Substitutions at the interface of a nanobody with a bacterial GGDEF domain-containing protein

The target was a GGDEF domain-containing protein from unclassified Betaproteobacteria, or possibly one domain of it: MIEIELAEIEDRIPTYPPQAQTDIRWLVREVRKLSNLGSRHPQPPASAIYDPLTGLLSGGAYGVRFAMARARAGRNKKMFAVMSIDLPLAANVAAGALSEQEAEETLKQIAARITGCVRETDTVARIDYEKFAVILEDLAMPENAERVKQKIQAALAEPVKLGDRAARAESSISLQFYQTSRPAGSQLH

The starting binder was a nanobody (VHH): QVQLVESGGGLVQAGGSLRLSCAASGRSISTYAMGWFRQAQGKEREFVATIGRTGGSTYYTNSVKGRFTISRDDATNTVYLQMNSLKPEDTAIYYCAAEKGGLFTIVTDPKDYAYWGQGTQVTVSS

The predicted pose of the binder on its target:
């Protein structure tokens, strides 16, 4: 099933700009590697797809979702965005301000808050210890992604309950926009 | 740099209400998240409520949730604590405080607050 989609993408590679061709070939190779691992086992371990702490997609599964979002955007001539969300947890654990158990509880609560701010069809993943990613597809205009960013900022500004304690953490949130290119002069700016 | 002065304390019967004010001077409180703590006789200072820099991010200790409301007015450089349905257990000296700031703050820990008022007494009679 996914191999048919990958083959269709590969057939279209010569129609893309040279920089995109390189990126797409790399992504197809990585997706094919993950697909081949899955096909050698009847069911991949849940941890290969989902982060066991938060229940969000893992970094590997995120990579596949990103490749699919990019392919859909190319077919539909639509923009998508990726939101990167970073928290200051590792430094505070190292400094003794936050226990490892409290950091894990923070990650669970943050994951739930991010999920509550986006559509069910949007992708939410935990891709590193304190880093989350969101894929926003089918954007009509950049302002739609900025509104989601503001909603997430507000949700993450709420203190996190940690037993008898509570913590306020300032998150770092950035957006990167993607539009699959047509011939020069057709990009969104 | 920031001086905080509480007012509005006093004696009130159980079930009554009081509104505490915390007037700030020296610098604008717009750059600070603010909190209220209280200390009953013979006890450690305990967290009551906090409000974020923008005013939308509030958190309350469980024993006051639903009865107390923290608010801020950056134009008058003042923080408020509206205390309703007061109980004898609410009797304490109430302190206004400004959070230290930074990327991570334990809002319930007095050590994470940089500036403190002198306190105002609230006494709730049965």
């Amino acid at each position: 099933m996914i191999e048919i989609e990958l083959a269709e993408i590969e057939d279209r590679i010569p129609t893309y700009p040279p920089q995109a061709q390189t990126d797409i070939r790399w992504l197809v190779r990585e997706v094919r590697k993950l697909s081949n691992l899955g096909s050698r086992h009847p069911q991949p371990p849940a941890s290969a797809i989902y982060d066991p702490l938060t229940g969000l997609l893992s970094g590997g599964a995120y990579g596949v979702r990103f490749a699919m979002a990019r392919a859909r955007a190319g077919r539909n001539k639509k923009m998508f965005a990726v939101m990167s969300i970073d928290l200051p947890l590792a430094a505070n654990v190292a400094a003794g301000a936050l226990s490892e158990q409290e950091a894990e509880e923070t990650l669970k609560q943050i994951a739930a808050r991010i999920t509550g701010c986006v559509r069910e069809t949007d992708t939410v993943a935990r891709i590193d210890y304190e880093k989350f990613a969101v894929i926003l597809e089918d954007l009509a205009m950049p302002e739609n992604a900025e509104r989601v960013k503001q909603k997430i900022q507000a949700a993450l500004a709420e203190p996190v309950k940690l037993g008898d304690r509570a913590a306020r953490a300032e998150s770092s949130i950035s957006l990167q926009f993607y539009q699959t290119s047509r011939p020069a002069g057709s990009q969104l700016h | 740099q920031v001086q905080l002065v509480e007012s509005g304390g006093g004696l009130v019967q159980a079930g009554g209400s009081l509104r505490l004010s915390c007037a700030a001077s020296g610098r604008s409180i717009s750059t600070y998240a603010m909190g209220w703590f209280r200390q009953a006789q013979g006890k450690e200072r305990e967290f009551v409520a906090t409000i974020g820099r923008t005013g939308g991010s509030t958190y309350y200790t469980n024993s006051v949730k639903g009865r107390f409301t923290i608010s801020r007015d950056d134009a008058t450089n003042t923080v408020y604590l509206q205390m309703n349905s007061l109980k004898p257990e609410d009797t304490a000296i109430y302190y206004c405080a400004a959070e230290k700031g930074g990327l991570f703050t334990i809002v319930t820990d007095p050590k994470d607050y940089a500036y403190w008022g002198q306190g105002t007494q609230v006494t709730v009679s049965s």

The site centred on target strand R165 to A169 and its neighbouring loops and helices. Numbering is sequential along each chain, with no antibody scheme, and residues belong to the binder unless marked as the target's. CDR3 lay along the strand, with L103, T105 and V107 forming backbone hydrogen bonds to target E170, R168 and A166, respectively. E99 formed a salt bridge with target R168, while CDR2 reached target A157, P159, K161, R168 and E170. All structures and changes in binding were computational predictions, and none was measured experimentally.

The first step combined R53E and T105A. R53 had formed a salt bridge with target E170, and T105 had paired with the backbone of target R168. Predicted affinity decreased sharply, and the binder could not be placed reliably. Repulsion between two glutamates was a plausible cause, although alanine is also less suited to a strand than threonine.

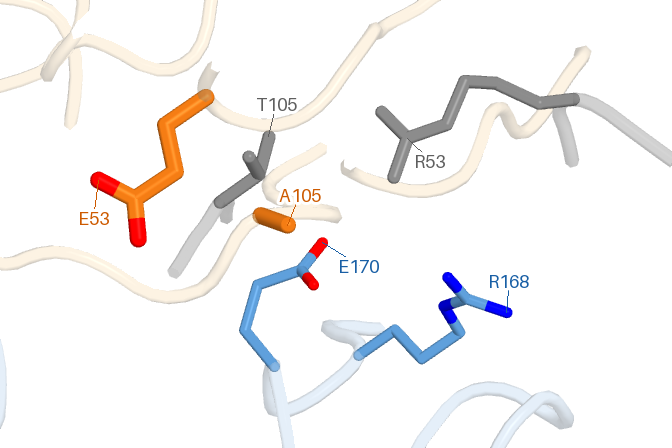
R53E and T105A near target R168 and E170, with old side chains in gray, new ones in orange and target residues in blue. Only one of the repeated predictions is pictured each time, with dashes for its possible hydrogen bonds; the discussion ignores those that don't recur across predictions.

Again from the starting design, T105F and I106V altered the backbone partner of target R168 and the isoleucine resting on target R165. The pair was predicted to impair binding severely. No dependable pose emerged to show whether the added ring or the lost methyl group mattered more.

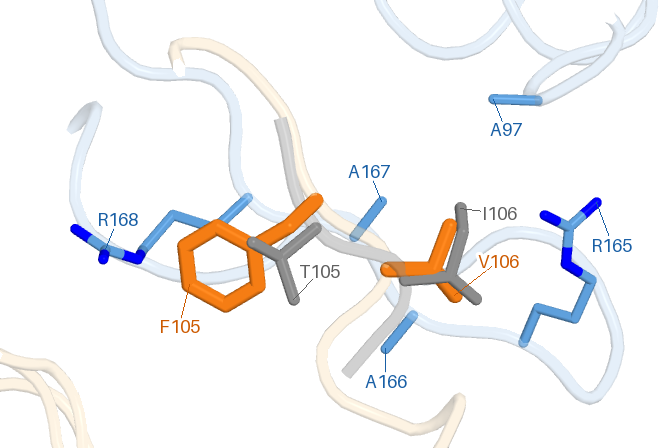
T105F and I106V beside target A97 and R165 to R168.

Step three paired I106V, at the contact with target R165, with F104N. F104 had nestled among target N92, L98, A167 and A169. There was a large decrease in predicted affinity, and the pose became uncertain. A small amide was probably a poor replacement for a ring in this largely nonpolar patch, though the valine may have contributed.

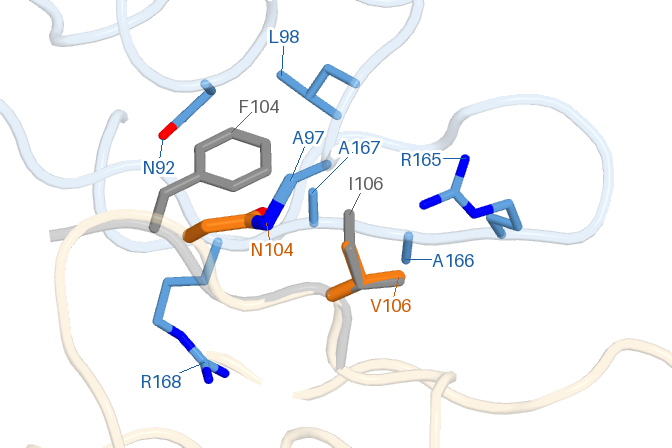
F104N and I106V with target N92, A97, L98 and R165 to R168.

Next came S57P and T108N. S57 had hydrogen-bonded to target R168 and the backbone of target A157, while T108 had rested on target R165 and A166, bonding to the latter's backbone. Predicted affinity increased, and this variant became the current lead. P57 lay against target A157 and E158, N108 bonded to the backbones of both target D164 and A166, and I106 gained contact with target A167. The amide's longer reach may have helped, but neither substitution was tested alone.

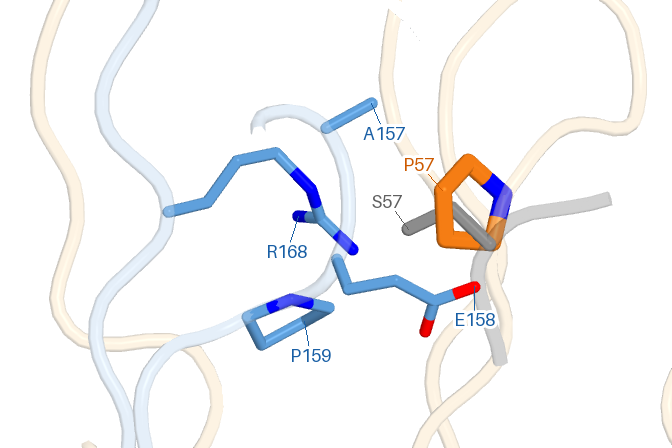
S57P with target A157, E158, P159 and R168.

In the current lead, T50 only grazed target R168, and Y59 covered target P159 and A166. Substituting them with T50Q and Y59R was predicted to impair binding greatly. Q50 found no lasting partner, R59 retained only target A166, and R53 sat near the like charge of target R168. Lost aromatic packing and repulsion probably outweighed new hydrogen bonds from G102 and T105 to target R168.

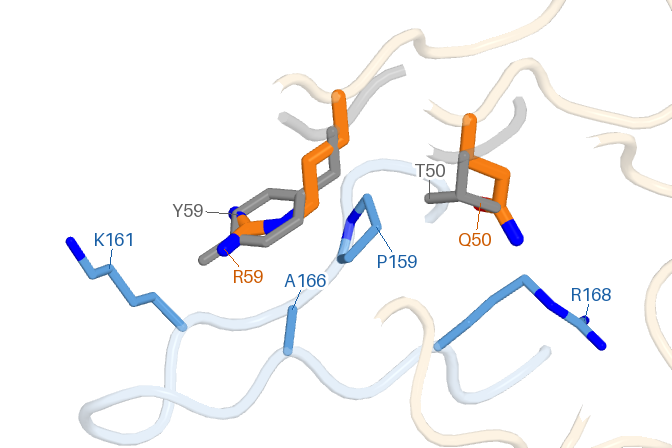
T50Q and Y59R near target P159, K161, A166 and R168.

Step six introduced T105K opposite target R168 and I106G where isoleucine had touched target R165 and A167. Predicted affinity decreased steeply, leaving no trustworthy pose. Lysine would bring positive charge to an arginine-rich strand, and glycine would remove packing and loosen the loop, so either could have been responsible.

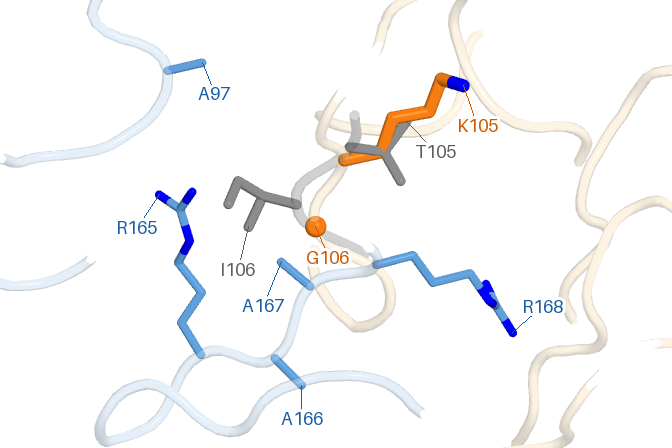
T105K and I106G beside target A97 and R165 to R168.

T50W and G52D then replaced two CDR2 residues in marginal contact with target R168. They were predicted to improve binding, and both joined P57 and N108 in the current lead. W50 packed against target P159 and R168, while D52 remained peripheral. G102 and T105 gained hydrogen bonds to target R168 as V107 lost contact with it. The indole plausibly filled space that threonine could not, and the aspartate may have added longer-range attraction.

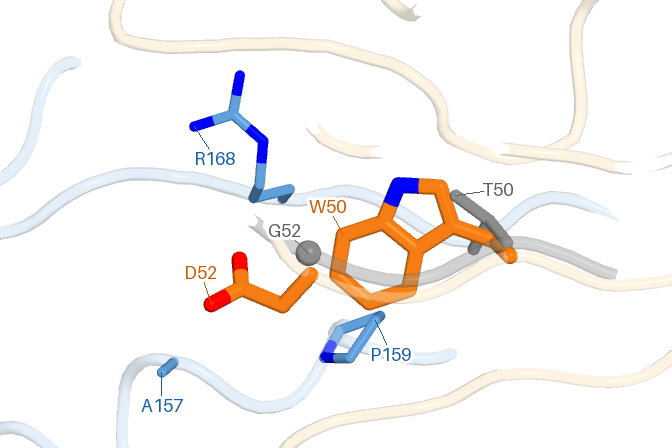
T50W and G52D with target A157, P159 and R168.

Step eight made the reversion P57S, beside target A157 and E158, together with I106D, at the contact with target R165 and A167. The result was a large decrease in predicted affinity and an unresolved pose. Despite the nearby arginine, aspartate probably could not replace the nonpolar surface of isoleucine.

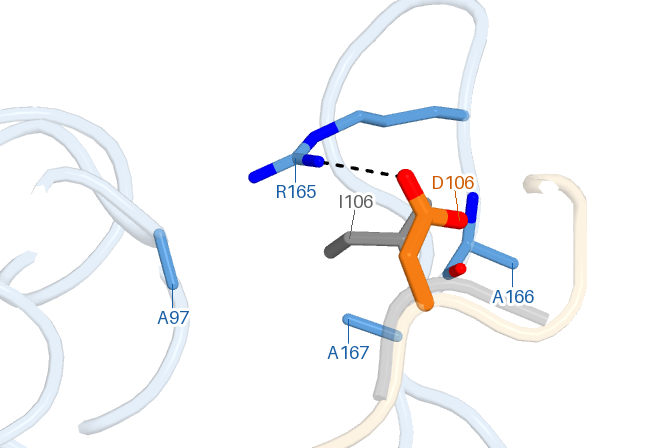
I106D near target A97 and R165 to A167.

T105D and I106Y followed. T105 had bonded to target R168 through both backbone and side chain, and I106 had lain on target R165 and A167. Predicted affinity decreased. Yet D105 formed a salt bridge with target R168, and Y106 kept the packing while adding hydrogen bonds to target R165 and the backbone of target A97. These contacts did not explain the loss, though burying polar groups may have carried a cost.

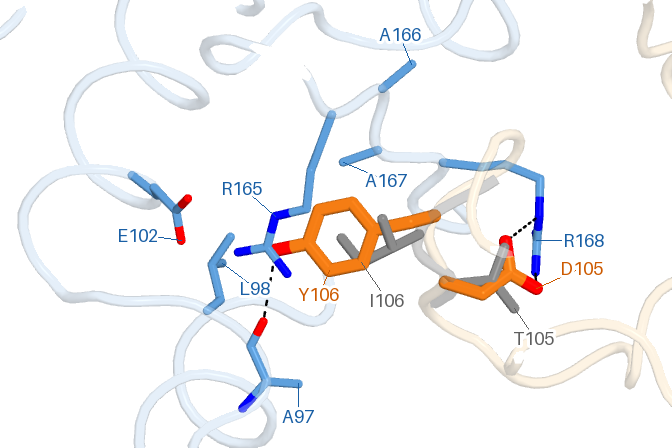
T105D and I106Y with target A97, L98, E102 and R165 to R168.

In step ten, D52G removed a side chain that skimmed target R168, and T105F removed a hydroxyl bonded to it. Together they were predicted to impair binding. F105 kept the backbone pairing and leaned on the arginine, but the side-chain bond and the bond from G102 disappeared, suggesting that a thinner polar network was to blame.

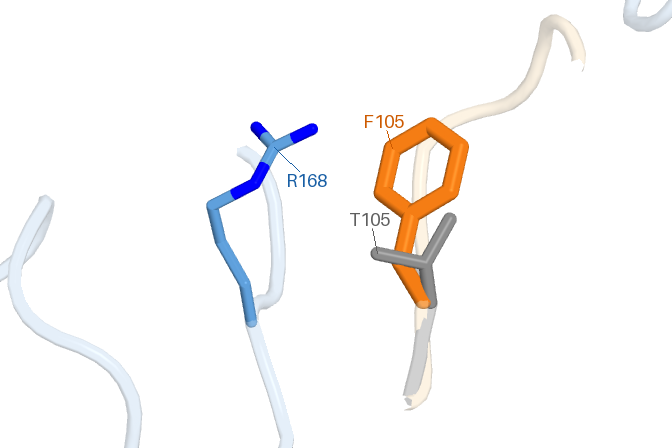
T105F beside target R168, with the old binder laid onto the new pose.

K100Y and N108H changed a lysine at the fringe of target R168 and the asparagine bridging target D164 and A166. Predicted affinity decreased greatly, and no reliable complex was obtained. Histidine may have been unable to reproduce the amide's hydrogen bonds, although an effect of the tyrosine could not be excluded.

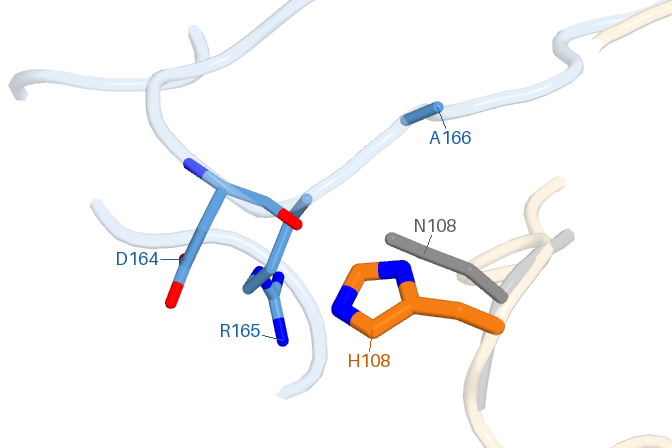
N108H near target D164 to A166, with the variant laid onto the earlier design's pose.

Step twelve combined F104W, in the patch around target L98 and A169, with N108L, at the bridge between target D164 and A166. This was predicted to impair binding strongly. W104 additionally reached target L89, T106 and L162, whereas L108 merely rested on target A166. Losing the amide's bonds was a likely cost, and the larger ring may also have crowded the patch.

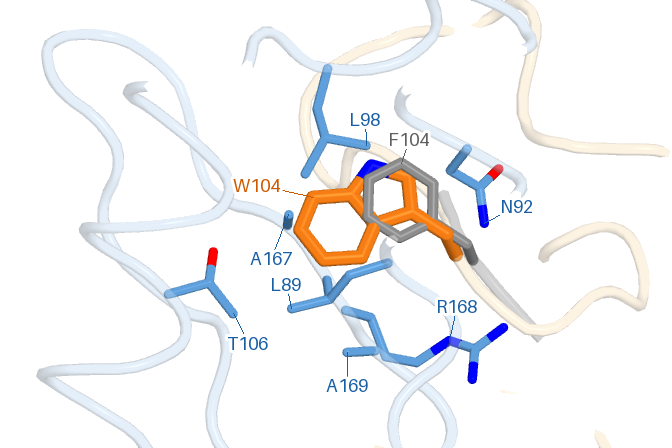
F104W among target L89, N92, L98, T106 and A167 to A169.

P57L and N108S replaced the proline lying on target A157 and E158 and the same bridging asparagine. A decrease in predicted affinity followed. L57 preserved the proline's contacts, but S108 held only target A166, losing target D164 and R165. Serine was probably too short, and new links from N62 to target K161 and from D109 to target R165 evidently did not compensate.

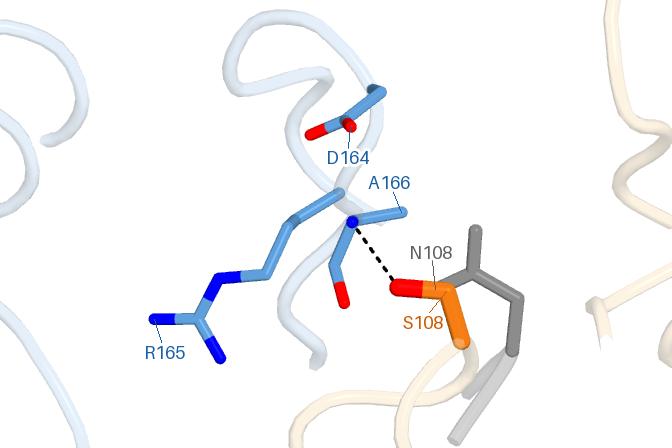
N108S with target D164, R165 and A166.

Step fourteen placed serine at two positions through P57S, next to target A157 and E158, and T105S, at the hydrogen bonds to target R168. Predicted affinity was essentially unchanged, and the current lead was retained. S57 bonded to the backbone of target A157, and S105 kept the threonine's bonds. The hydroxyl at 105 thus seemed more important than the methyl group.

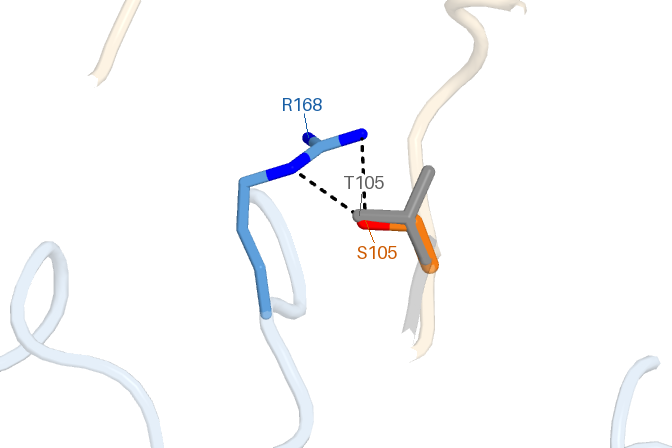
T105S beside target R168.

W50T and I106D exchanged the ring on target P159 and R168 and the isoleucine on target R165 and A167. They were predicted to impair binding severely, and the binder had no well-defined position. Both substitutions presumably removed nonpolar packing, and the result echoed the earlier variant carrying D106.

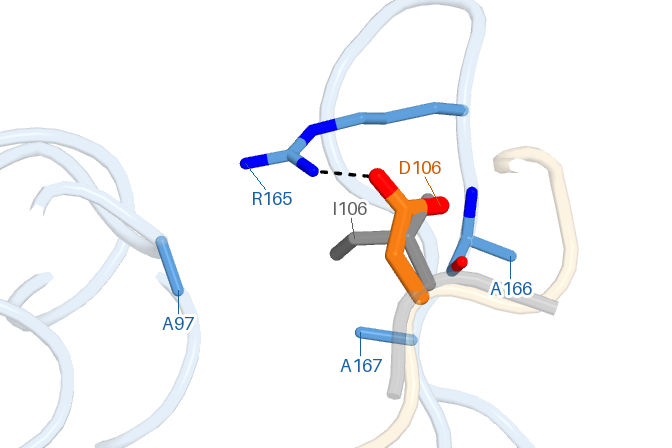
I106D with target A97, R165, A166 and A167.

Step sixteen joined P57S, at target A157 and E158, to L103F, where leucine had touched target P88 and E170. Predicted affinity stayed about level, so neither was carried forward. S57 again bonded to target A157, and F103 kept the backbone pairing while extending to target E10, R25, V28 and R29. There appeared to be room for a ring, but the wider contact brought no evident benefit.

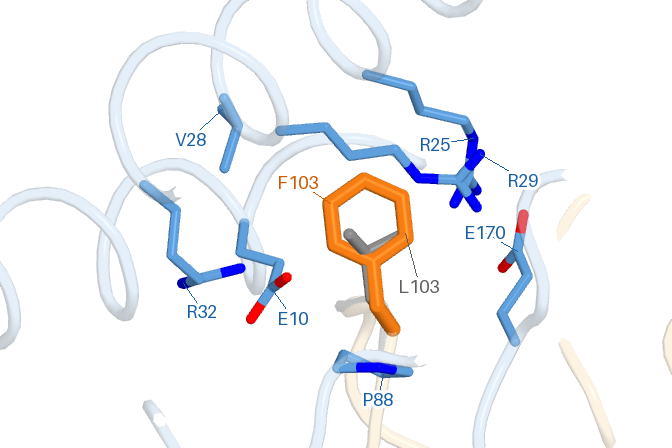
L103F with target E10, R25, V28, R29, P88 and E170, with the old binder laid onto the new pose.

T58F and Y59R altered a threonine that brushed target E158 and the tyrosine over target P159 and A166. Predicted affinity decreased. F58 remained marginal, while R59 traded packing against target P159 for a hydrogen bond to its backbone. As in step five, the result suggested that this proline was better matched by an aromatic ring.

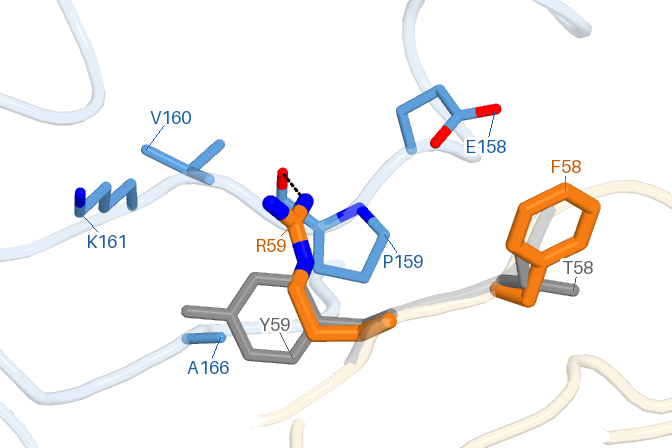
T58F and Y59R near target E158 to K161 and A166.

Step eighteen introduced V107D and D112Y. V107 had paired with and packed against target A166, whereas D112 had no persistent partner. Predicted affinity decreased sharply, with no credible pose. Aspartate, charged and a poor strand former, probably disturbed the pairing, though Y112 could have altered the loop indirectly.

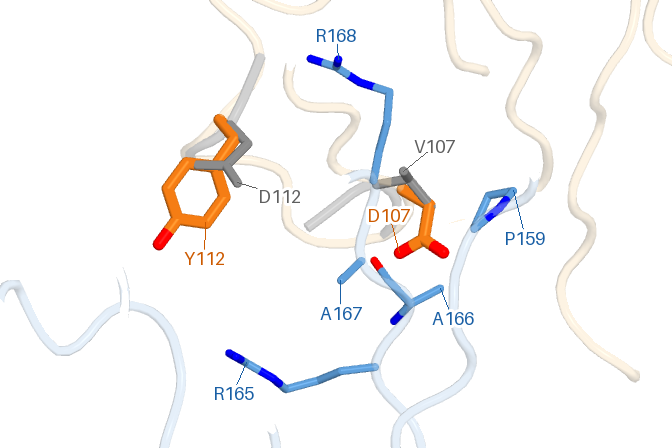
V107D and D112Y with target P159 and R165 to R168, with the variant laid onto the earlier design's pose.

The best design was therefore that of step seven, carrying T50W, G52D, S57P and T108N. Its interface was modelled with confidence, and its predicted affinity was far above that of the start: QVQLVESGGGLVQAGGSLRLSCAASGRSISTYAMGWFRQAQGKEREFVAWIDRTGGPTYYTNSVKGRFTISRDDATNTVYLQMNSLKPEDTAIYYCAAEKGGLFTIVNDPKDYAYWGQGTQVTVSS

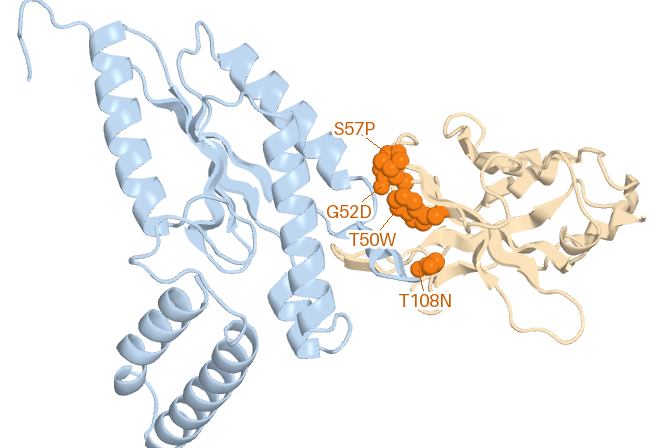
The final complex, with the target in pale blue, the binder in pale orange and the side chains that differ from the start as orange spheres.

Overall, the predictions favored a CDR3 paired with the target strand through positions 103, 105 and 107. Because substitutions came in pairs, individual preferences remained inferences: leucine or phenylalanine at 103, phenylalanine at 104, a small hydroxyl side chain at 105, isoleucine at 106, valine at 107, and asparagine at 108 to reach the backbones of target D164 and A166. In CDR2 they favored aromatic rings at 50 and 59 around target P159, with proline or serine at 57. The best design also kept E99 and D52 near target R168, and R53 opposite target E170. The predictions disfavored variants that set like charges against these target residues, shortened or charged the nonpolar side chains of CDR3, or exchanged hydrogen bonds for bulk, even where new contacts appeared.